Designing a minibinder against a DjlA N-terminal domain

A lone tryptophan lies among the leucines, phenylalanines and charged side chains of a largely helical site on the target, a co-chaperone DjlA N-terminal domain-containing protein from the Bacteria candidate phyla. A 73-residue minibinder was edited against this site, and each round was compared with the best design so far, called the parent. All structures and binding outcomes described here were computed rather than measured.

Target sequence: MSSKLPAALGRTYLRCLILMARADGKILPEEIDFINAQAELLGLEERVLWAEVPNDLSFVEAAAVSPETALQIIKDCIFLANADGEYSPNERELLELLCARLGIRQEAFERLEARLIGLWRLIDRMRETYRPPADQNKGDRDRAGRPPRS

Starting binder sequence: NSSSESSEEEEKYEKKKRKLMKKAMPDLREKADEFLKKYSDLSDDEFDKMIQKEFYNFAKKKFEPYLDEVMSR

Computed backbone of the complex, before any changes:
């Protein structure tokens, strides 16, 4: 998927991912792993330093991004925003601004958003439904995302 | 709210779930992209139905090999 991005667009893509991962003030190990893996696939790990990524969208140029790449950026940003099962207002606001910058209409973003969230919620429910057998009570399937009983 | 016993069991469980997701996620992401393209013309209601039917079956199949590994003790 991401391995087909041109190098110049790869930098913009990675910076968008990093900005999204920072948006809610919580960076999950899974988010770090994902971003680093994308950087390695693109051969850009050493060329995009997290500390140098702006806290705004100044690096995004709509004229330089194809519609396919814009959608790819948005799809993976939606994935990151939902990685911990919470989708903060700050993350959504950033996505709306990014879509506007990339020329993606609000209605198209909302369709894509709803569809990706639906897909990810299904995957998350399946993961939580399948539990290791041993020593565990089989009666509750939704506890995996929370600390144990109080 | 957590006890040390509960914390240890949860940590083992979370490690297994993270490993399961890490192994399955690349294929699931690729399929999700194909799904979005394949059904781009459906209404939202029709797309949701395809999620519950077609995407679910793909995802379930991807979890099966990892579930056998994770469920063993």
């Amino acid at each position: 998927m991401s391995s087909k991005l041109p190098a110049a667009l790869g930098r913009t893509y990675l910076r968008c991912l990093i900005l999204m991962a920072r948006a809610d003030g919580k960076i999950l190990p899974e988010e770090i792993d994902f971003i680093n893996a994308q950087a390695e696939l693109l051969g850009l790990e050493e060329r995009v330093l997290w500390a140098e990524v702006p806290n705004d969208l100044s690096f995004v140029e709509a004229a330089a991004v194809s519609p396919e790449t814009a959608l790819q950026i948005i799809k993976d940003c939606i994935f990151l925003a939902n990685a911990d099962g919470e989708y903060s207002p700050n993350e959504r606001e950033l996505l709306e601004l990014l879509c506007a910058r990339l020329g993606i209409r609000q209605e198209a973003f909302e369709r894509l958003e709803a569809r990706l969230i639906g897909l990810w919620r299904l995957i998350d429910r399946m993961r939580e439904t399948y539990r290791p057998p041993a020593d565990q009570n089989k009666g509750d399937r939704d506890r995996a995302g929370r600390p144990p009983r109080s | 709210n957590s006890s040390s016993e509960s914390s240890e069991e949860e940590e083992k469980y979370e490690k297994k779930k993270r490993k399961l997701m890490k192994k399955a996620m690349p294929d699931l992401r690729e399929k999700a992209d194909e799904f979005l393209k394949k059904y781009s013309d459906l209404s939202d209601d029709e797309f949701d139905k395809m999620i519950q039917k077609e995407f679910y079956n793909f995802a379930k199949k991807k979890f099966e090999p990892y579930l056998d590994e994770v469920m063993s003790r």

In the starting model, the binder's first helix placed M25 and R29 against target W120, and L36 among target L112, R115, L116 and L119. The connecting loop hydrogen-bonded to target R111 and R115, while the second helix ran along target L119, L122, I123 and M126.

Round 1. K60->D, in the second helix, was predicted to diminish binding. Both side chains rested on target M126, but the pose shifted and binder L36 reached target K75. These contacts did not explain the loss, and the starting design remained the parent.

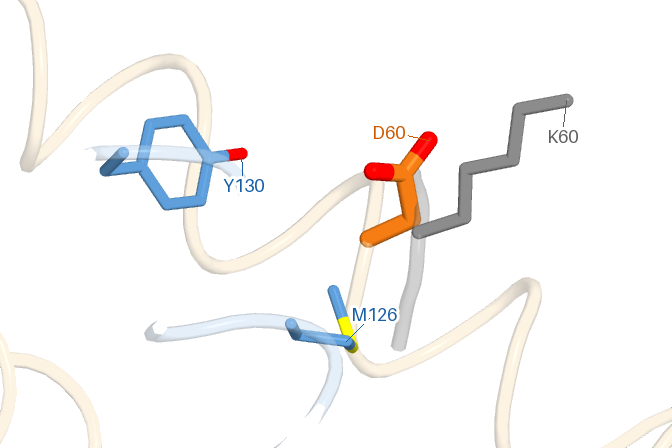
K60->D beside target M126 and Y130, with the old side chain gray, the new one orange and target residues blue. These views use one predicted model apiece and draw its polar contacts as dashes; the discussion ignores those that don't recur across predictions.

Round 2. E14->D with F55->L was far inferior by the score. Binder E14 had no stable contact, whereas F55 lay against target L119, L122 and I123. The variant could not be placed reliably. A leucine may have been too small for that nonpolar patch, although the edits were not separated.

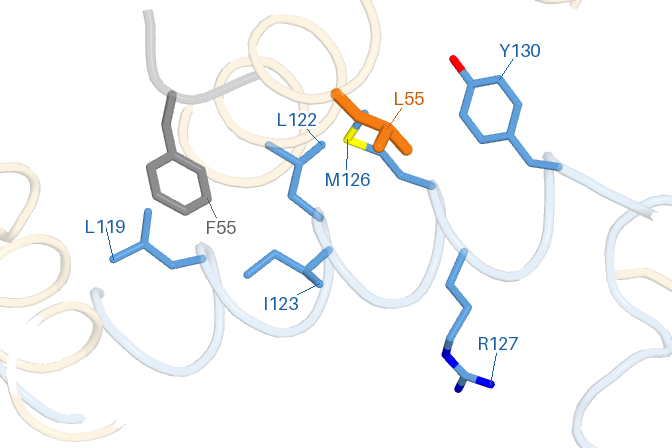
F55->L laid onto the earlier pose, near target L119, L122 and I123.

Round 3. Together, F47->S, F63->Y and S72->M were expected to reduce affinity sharply. Binder F47 had leaned on target R115 and F63 on target M126, while S72 had no regular partner. No dependable pose emerged. Stripping the ring from position 47 was a plausible cause, but the other edits could have contributed.

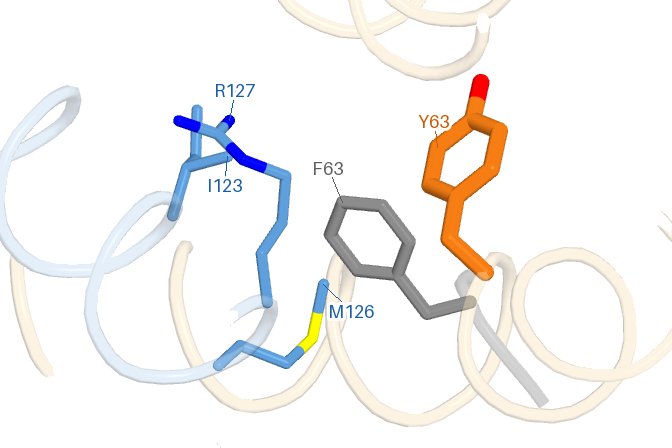
F63->Y near target I123, M126 and R127.

Round 4. The edits S2->E, L36->E and F55->Y were predicted to diminish binding severely. Binder S2 made no lasting contact, but L36 and F55 both sat against target leucines, and the model could no longer settle on a pose. Burying a carboxylate or hydroxyl among nonpolar groups is costly, so either interface edit might have been responsible.

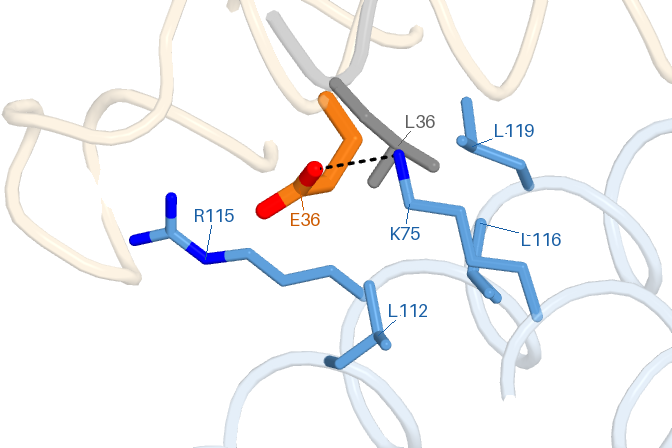
L36->E among target K75, L112, R115, L116 and L119.

Round 5. L42->A with F47->L proved far inferior by the score. Both binder positions had engaged target R115, the first through a backbone hydrogen bond and the second through its ring, and the variant's placement was uncertain. Alanine keeps the same backbone groups, so the smaller side chains may instead have weakened the packing that supports the loop.

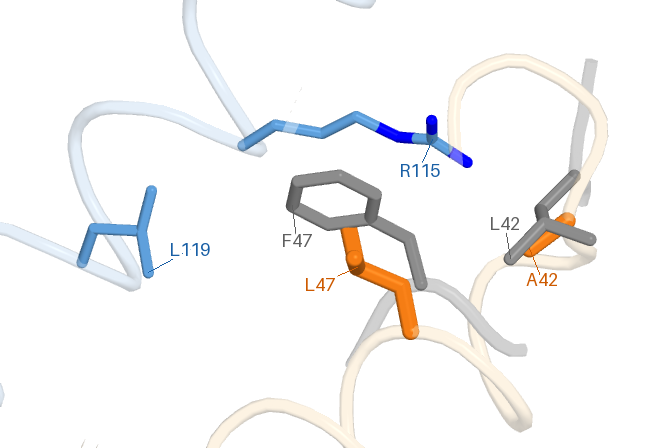
L42->A and F47->L near target R115 and L119.

Round 6. Q52->E left predicted binding essentially unchanged. The binder's glutamine had only grazed target L122 and R125, whereas the glutamate formed a salt bridge with R125. Exposed ion pairs often gain little because water solvates both partners well, which may have applied here. The edit was not retained.

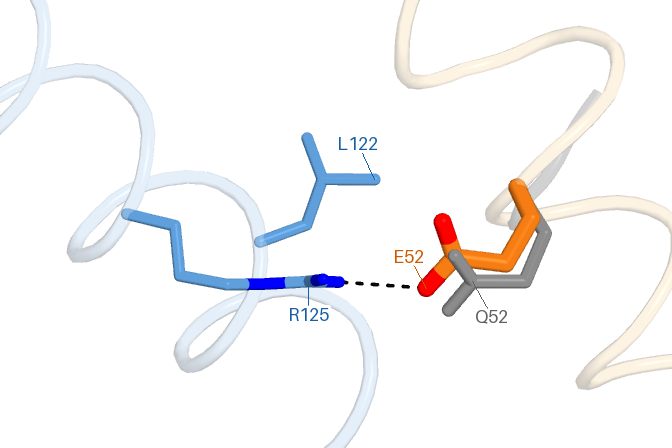
Q52->E beside target L122 and R125.

Round 7. L28->M and Y56->M were jointly expected to reduce affinity. Binder position 28 still met target I123, and position 56 still met target L122 and M126. With the partners unchanged, the contacts offered no explanation, though flexible methionines may have fitted less snugly.

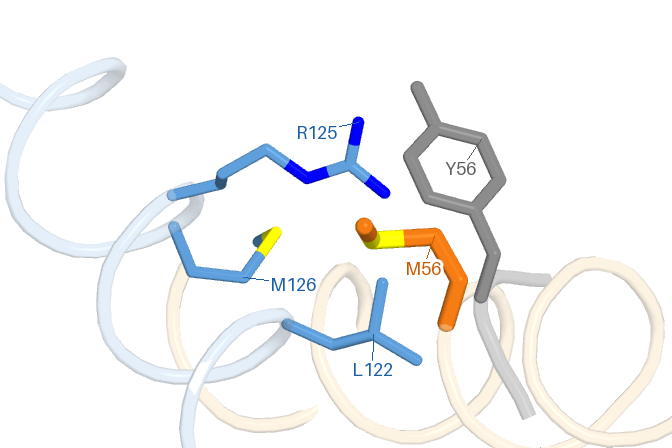
Y56->M near target L122, R125 and M126.

Round 8. R73->P, at the binder's C-terminus, was level with the parent by the score. The arginine had merely brushed target A134, and the proline had no stable contact. The terminus apparently contributed little, and the parent was kept.

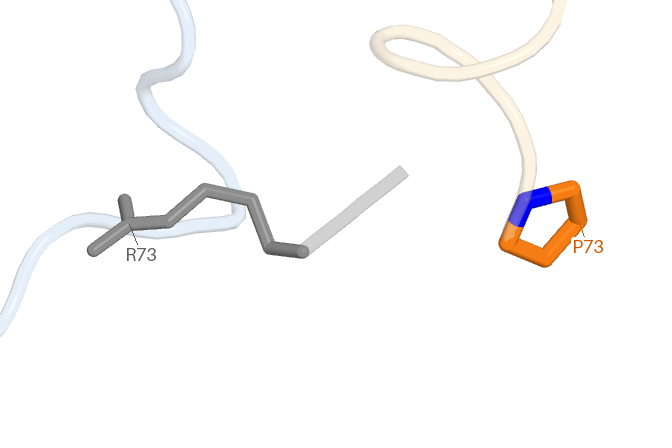
R73->P with the old binder laid onto the new pose and no target residue close enough to draw.

Round 9. With Y66->F, expected affinity stayed about the same. Neither ring at this second-helix position engaged the target consistently, so the hydroxyl seemed dispensable. Binder R18 picked up target E30 without evident benefit, and the edit was dropped.

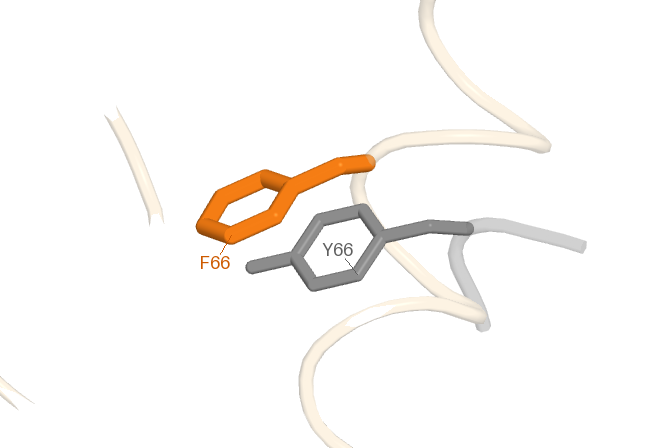
Y66->F, with no target residue near enough to draw.

Round 10. R29->K with Q52->E was predicted to boost binding. Binder K29 kept the arginine's salt bridge to target D76 and its contact with target F34, but lay against target F79 instead of W120. Binder E52 again paired with target R125, and the shifted pose separated binder L28 from target I123. Since Q52->E alone had been neutral, the lysine probably mattered, by itself or in combination; its slimmer tip may have suited these aromatic surroundings. This design became the parent.

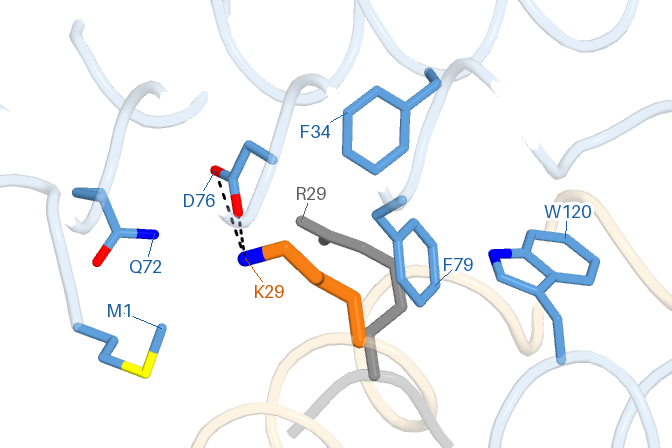
R29->K near target F34, D76, F79 and W120.

Round 11. Combining I51->T and E64->K was expected to reduce affinity greatly. In the binder's second helix, I51 had rested on target L119 and L122, while E64 had no steady partner. The variant yielded no trustworthy pose, and this round alone could not distinguish the effect of the smaller side chain from that of the charge reversal.

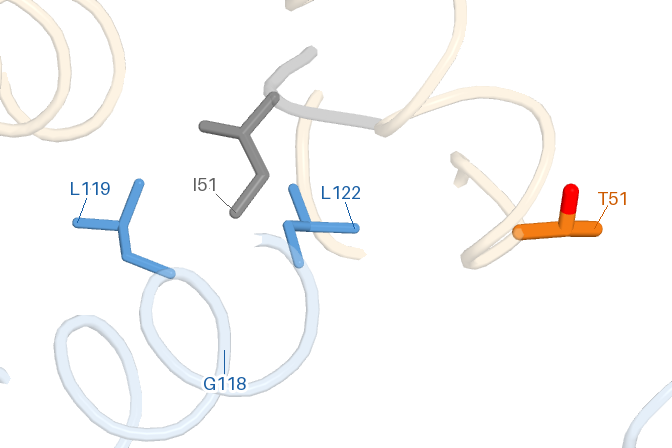
I51->T laid onto the earlier pose, beside target G118, L119 and L122.

Round 12. P26->Q, K60->D and L67->Y gave a design superior by the score. Binder Q26 reached target A37, which the proline had not, and D60 settled against target M126. Binder Y67 kept the leucine's contact with target Y130 and added a hydrogen bond to the backbone of target M126. Binder M25 and L28 also gained target I123. Removing a proline may have steadied the first helix, but no edit could be credited individually. All three were carried forward, including the K60->D that had been unfavorable alone.

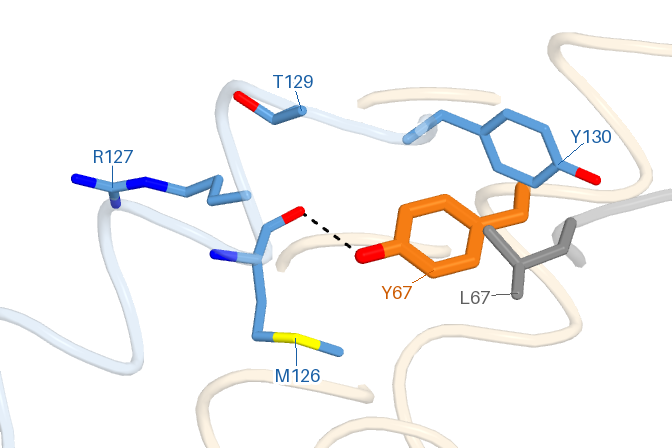
L67->Y near target M126, R127, T129 and Y130.

Round 13. F47->M, F55->M and A59->T were predicted to diminish binding drastically. The binder's phenylalanines had covered target R115, L119, L122 and I123, while A59 only skimmed target M126. No reliable complex was obtained. As in rounds 2 to 5, losing a phenylalanine coincided with losing the pose, suggesting that nonpolar character alone was insufficient.

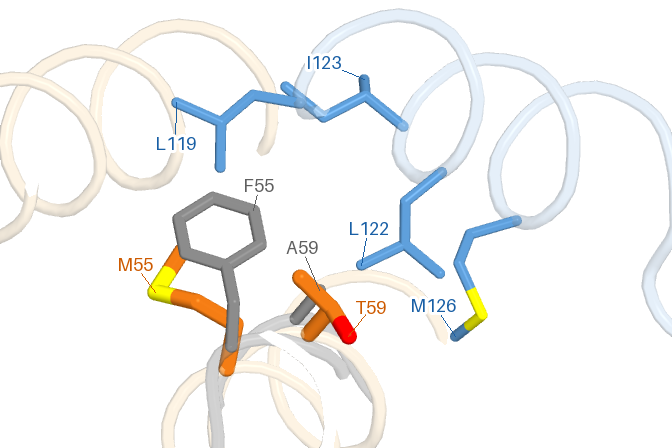
F55->M and A59->T laid onto the earlier pose, near target L119, L122, I123 and M126.

Round 14. The set I51->T, Y56->R and Y67->W was inferior by the score. In a shifted pose, binder T51 made only glancing contact with target L119 and L122. Binder R56 kept target M126 but brought a positive charge near target R125, and binder W67 lost the tyrosine's hydrogen bond and its contact with target Y130. Repulsion and the lost tyrosine contacts were both plausible causes.

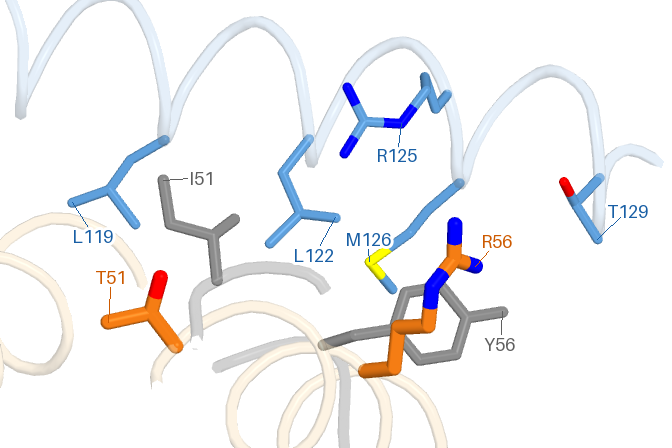
Y56->R and I51->T near target L119, L122, R125 and M126, with the old binder laid onto the new pose.

Round 15. I51->T and E64->K, now applied to the newer parent, were expected to reduce affinity substantially. The binder moved, with T51 leaving target G118, L119 and L122 and K64 arriving on target M126. Binder M25 and L28 lost target I123, and binder Q26 lost target A37. New contacts elsewhere, including a salt bridge from binder K22 to target D33, evidently did not compensate.

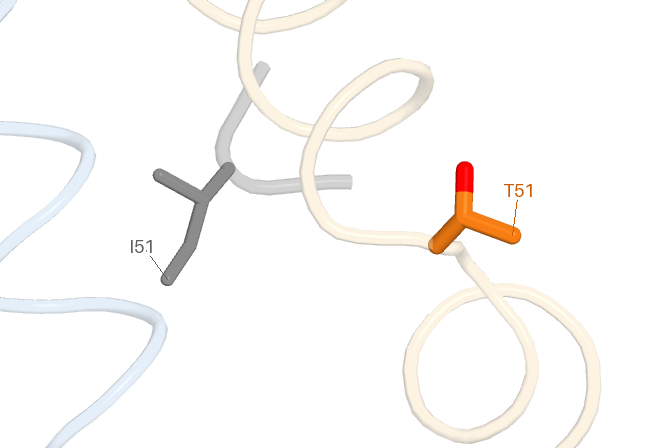
I51->T with the old binder laid onto the new pose and no target residue within drawing range.

Round 16. Binding was predicted to diminish with S40->I, D41->Y and Y67->E. In the binder's loop, I40 met target L71 and its backbone hydrogen bond moved from target R111 to R115, while Y41 found no stable partner. Binder E67 still touched target Y130 but lacked the hydrogen bond to target M126. The pose shifted and binder M25 left target W120, so the cost could have arisen in several places.

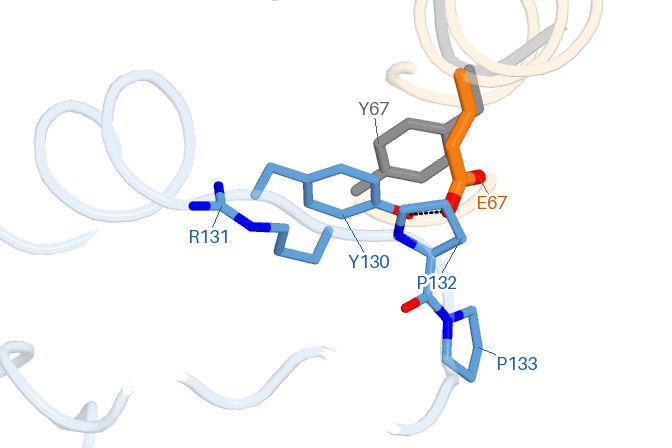
Y67->E near target Y130, R131, P132 and P133, with the old binder laid onto the new pose.

Round 17. D41->P with I51->E was far inferior by the score. Binder P41 gained target L71 and L112 and a backbone hydrogen bond to target R111, but binder E51 held none of the isoleucine's contacts. As the pose shifted, binder L36 lost target R115. A charge facing target leucines, or a stiffened loop, may have displaced the binder.

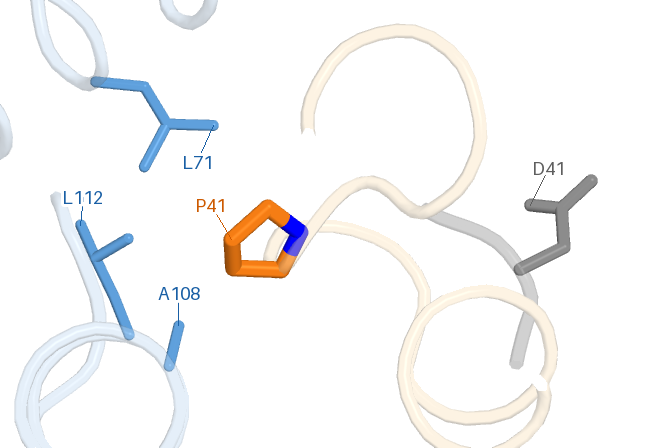
D41->P near target L71, A108 and L112, with the old binder laid onto the new pose.

Round 18. Three first-helix edits, R18->K, M25->K and D33->K, were expected to reduce affinity markedly. Binder R18 had formed a salt bridge with target D33, binder M25 had lain on target W120 and I123, and binder D33 had paired with target K75. The variant had no credible pose. A charge on the nonpolar patch and a reversed ion pair were both likely liabilities.

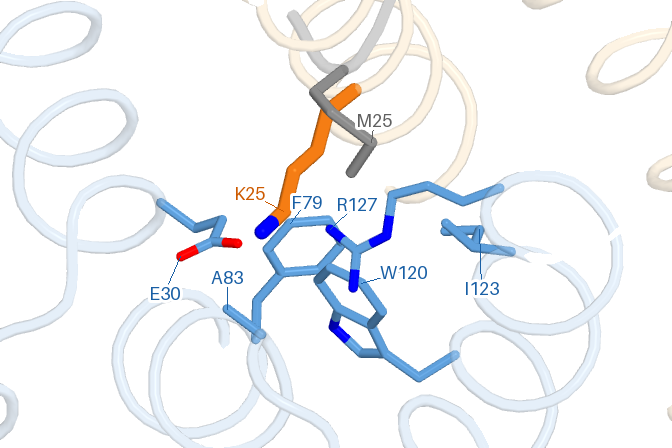
M25->K laid onto the earlier pose, near target F79, W120 and I123.

Round 19. I51->T alone was predicted to boost binding. The binder's threonine only grazed target L119, giving up the isoleucine's packing on target G118, L119 and L122. In the shifted pose, binder K22 met target A37 and binder Q26 hydrogen-bonded to target Q38, while binder D33 exchanged its salt bridge to target K75 for a hydrogen bond to target Q72. The smaller residue may have allowed better seating of the first helix. Round 15 differed from this design only by E64->K, which implicated that edit in the earlier loss. I51->T was retained.

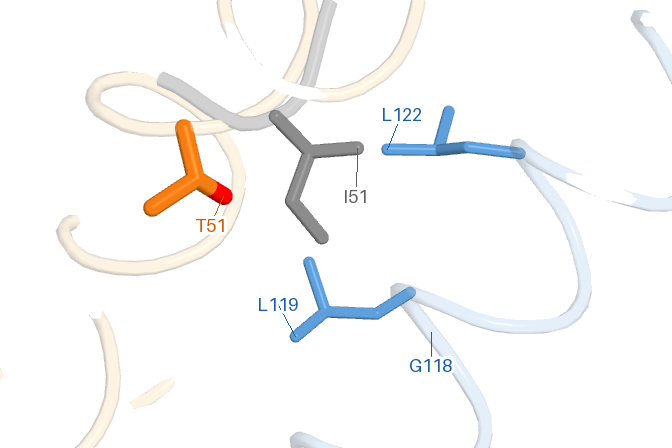
I51->T beside target G118, L119 and L122.

The design from round 19 was the best overall, far superior to the start by the score and with a confidently predicted interface. It carried P26->Q, R29->K, I51->T, Q52->E, K60->D and L67->Y.

Final binder sequence: NSSSESSEEEEKYEKKKRKLMKKAMQDLKEKADEFLKKYSDLSDDEFDKMTEKEFYNFADKKFEPYYDEVMSR

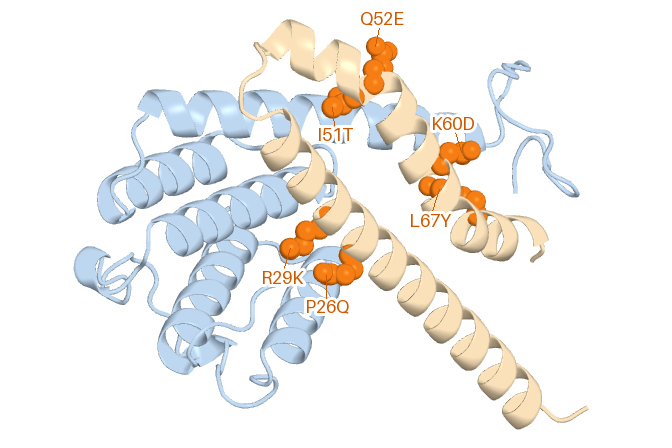
The final complex, with the target pale blue, the binder pale orange and side chains that differ from the start shown as orange spheres.

Overall, the predictions favored a nonpolar core on the target's leucine-rich helix. Binder L36 lay against target L112 and L116, F47 against R115 and L119, F55 against L119, L122 and I123, and M25 against W120. Every variant that altered one of these binder positions lost its pose, although each carried other edits too. The binder's loop anchored target R111 and R115 through backbone hydrogen bonds, with binder D44 adding a salt bridge to R115.

Around this core, the predictions favored a binder lysine at 29 facing target D76, a glutamine at 26 facing target Q38, and aromatic residues at 56, 63 and 67 along target M126 to Y130, with tyrosine at 67 also supplying a hydrogen bond. A small threonine was preferred to isoleucine at binder position 51, while the acids at 52 and 60 appeared in improved designs only alongside other edits. The changes to avoid, by these predictions, were lysine at binder position 64 and, less certainly, replacement of F47 or F55, charges at 25, 36 or 51, and positive residues facing target K75 or R125.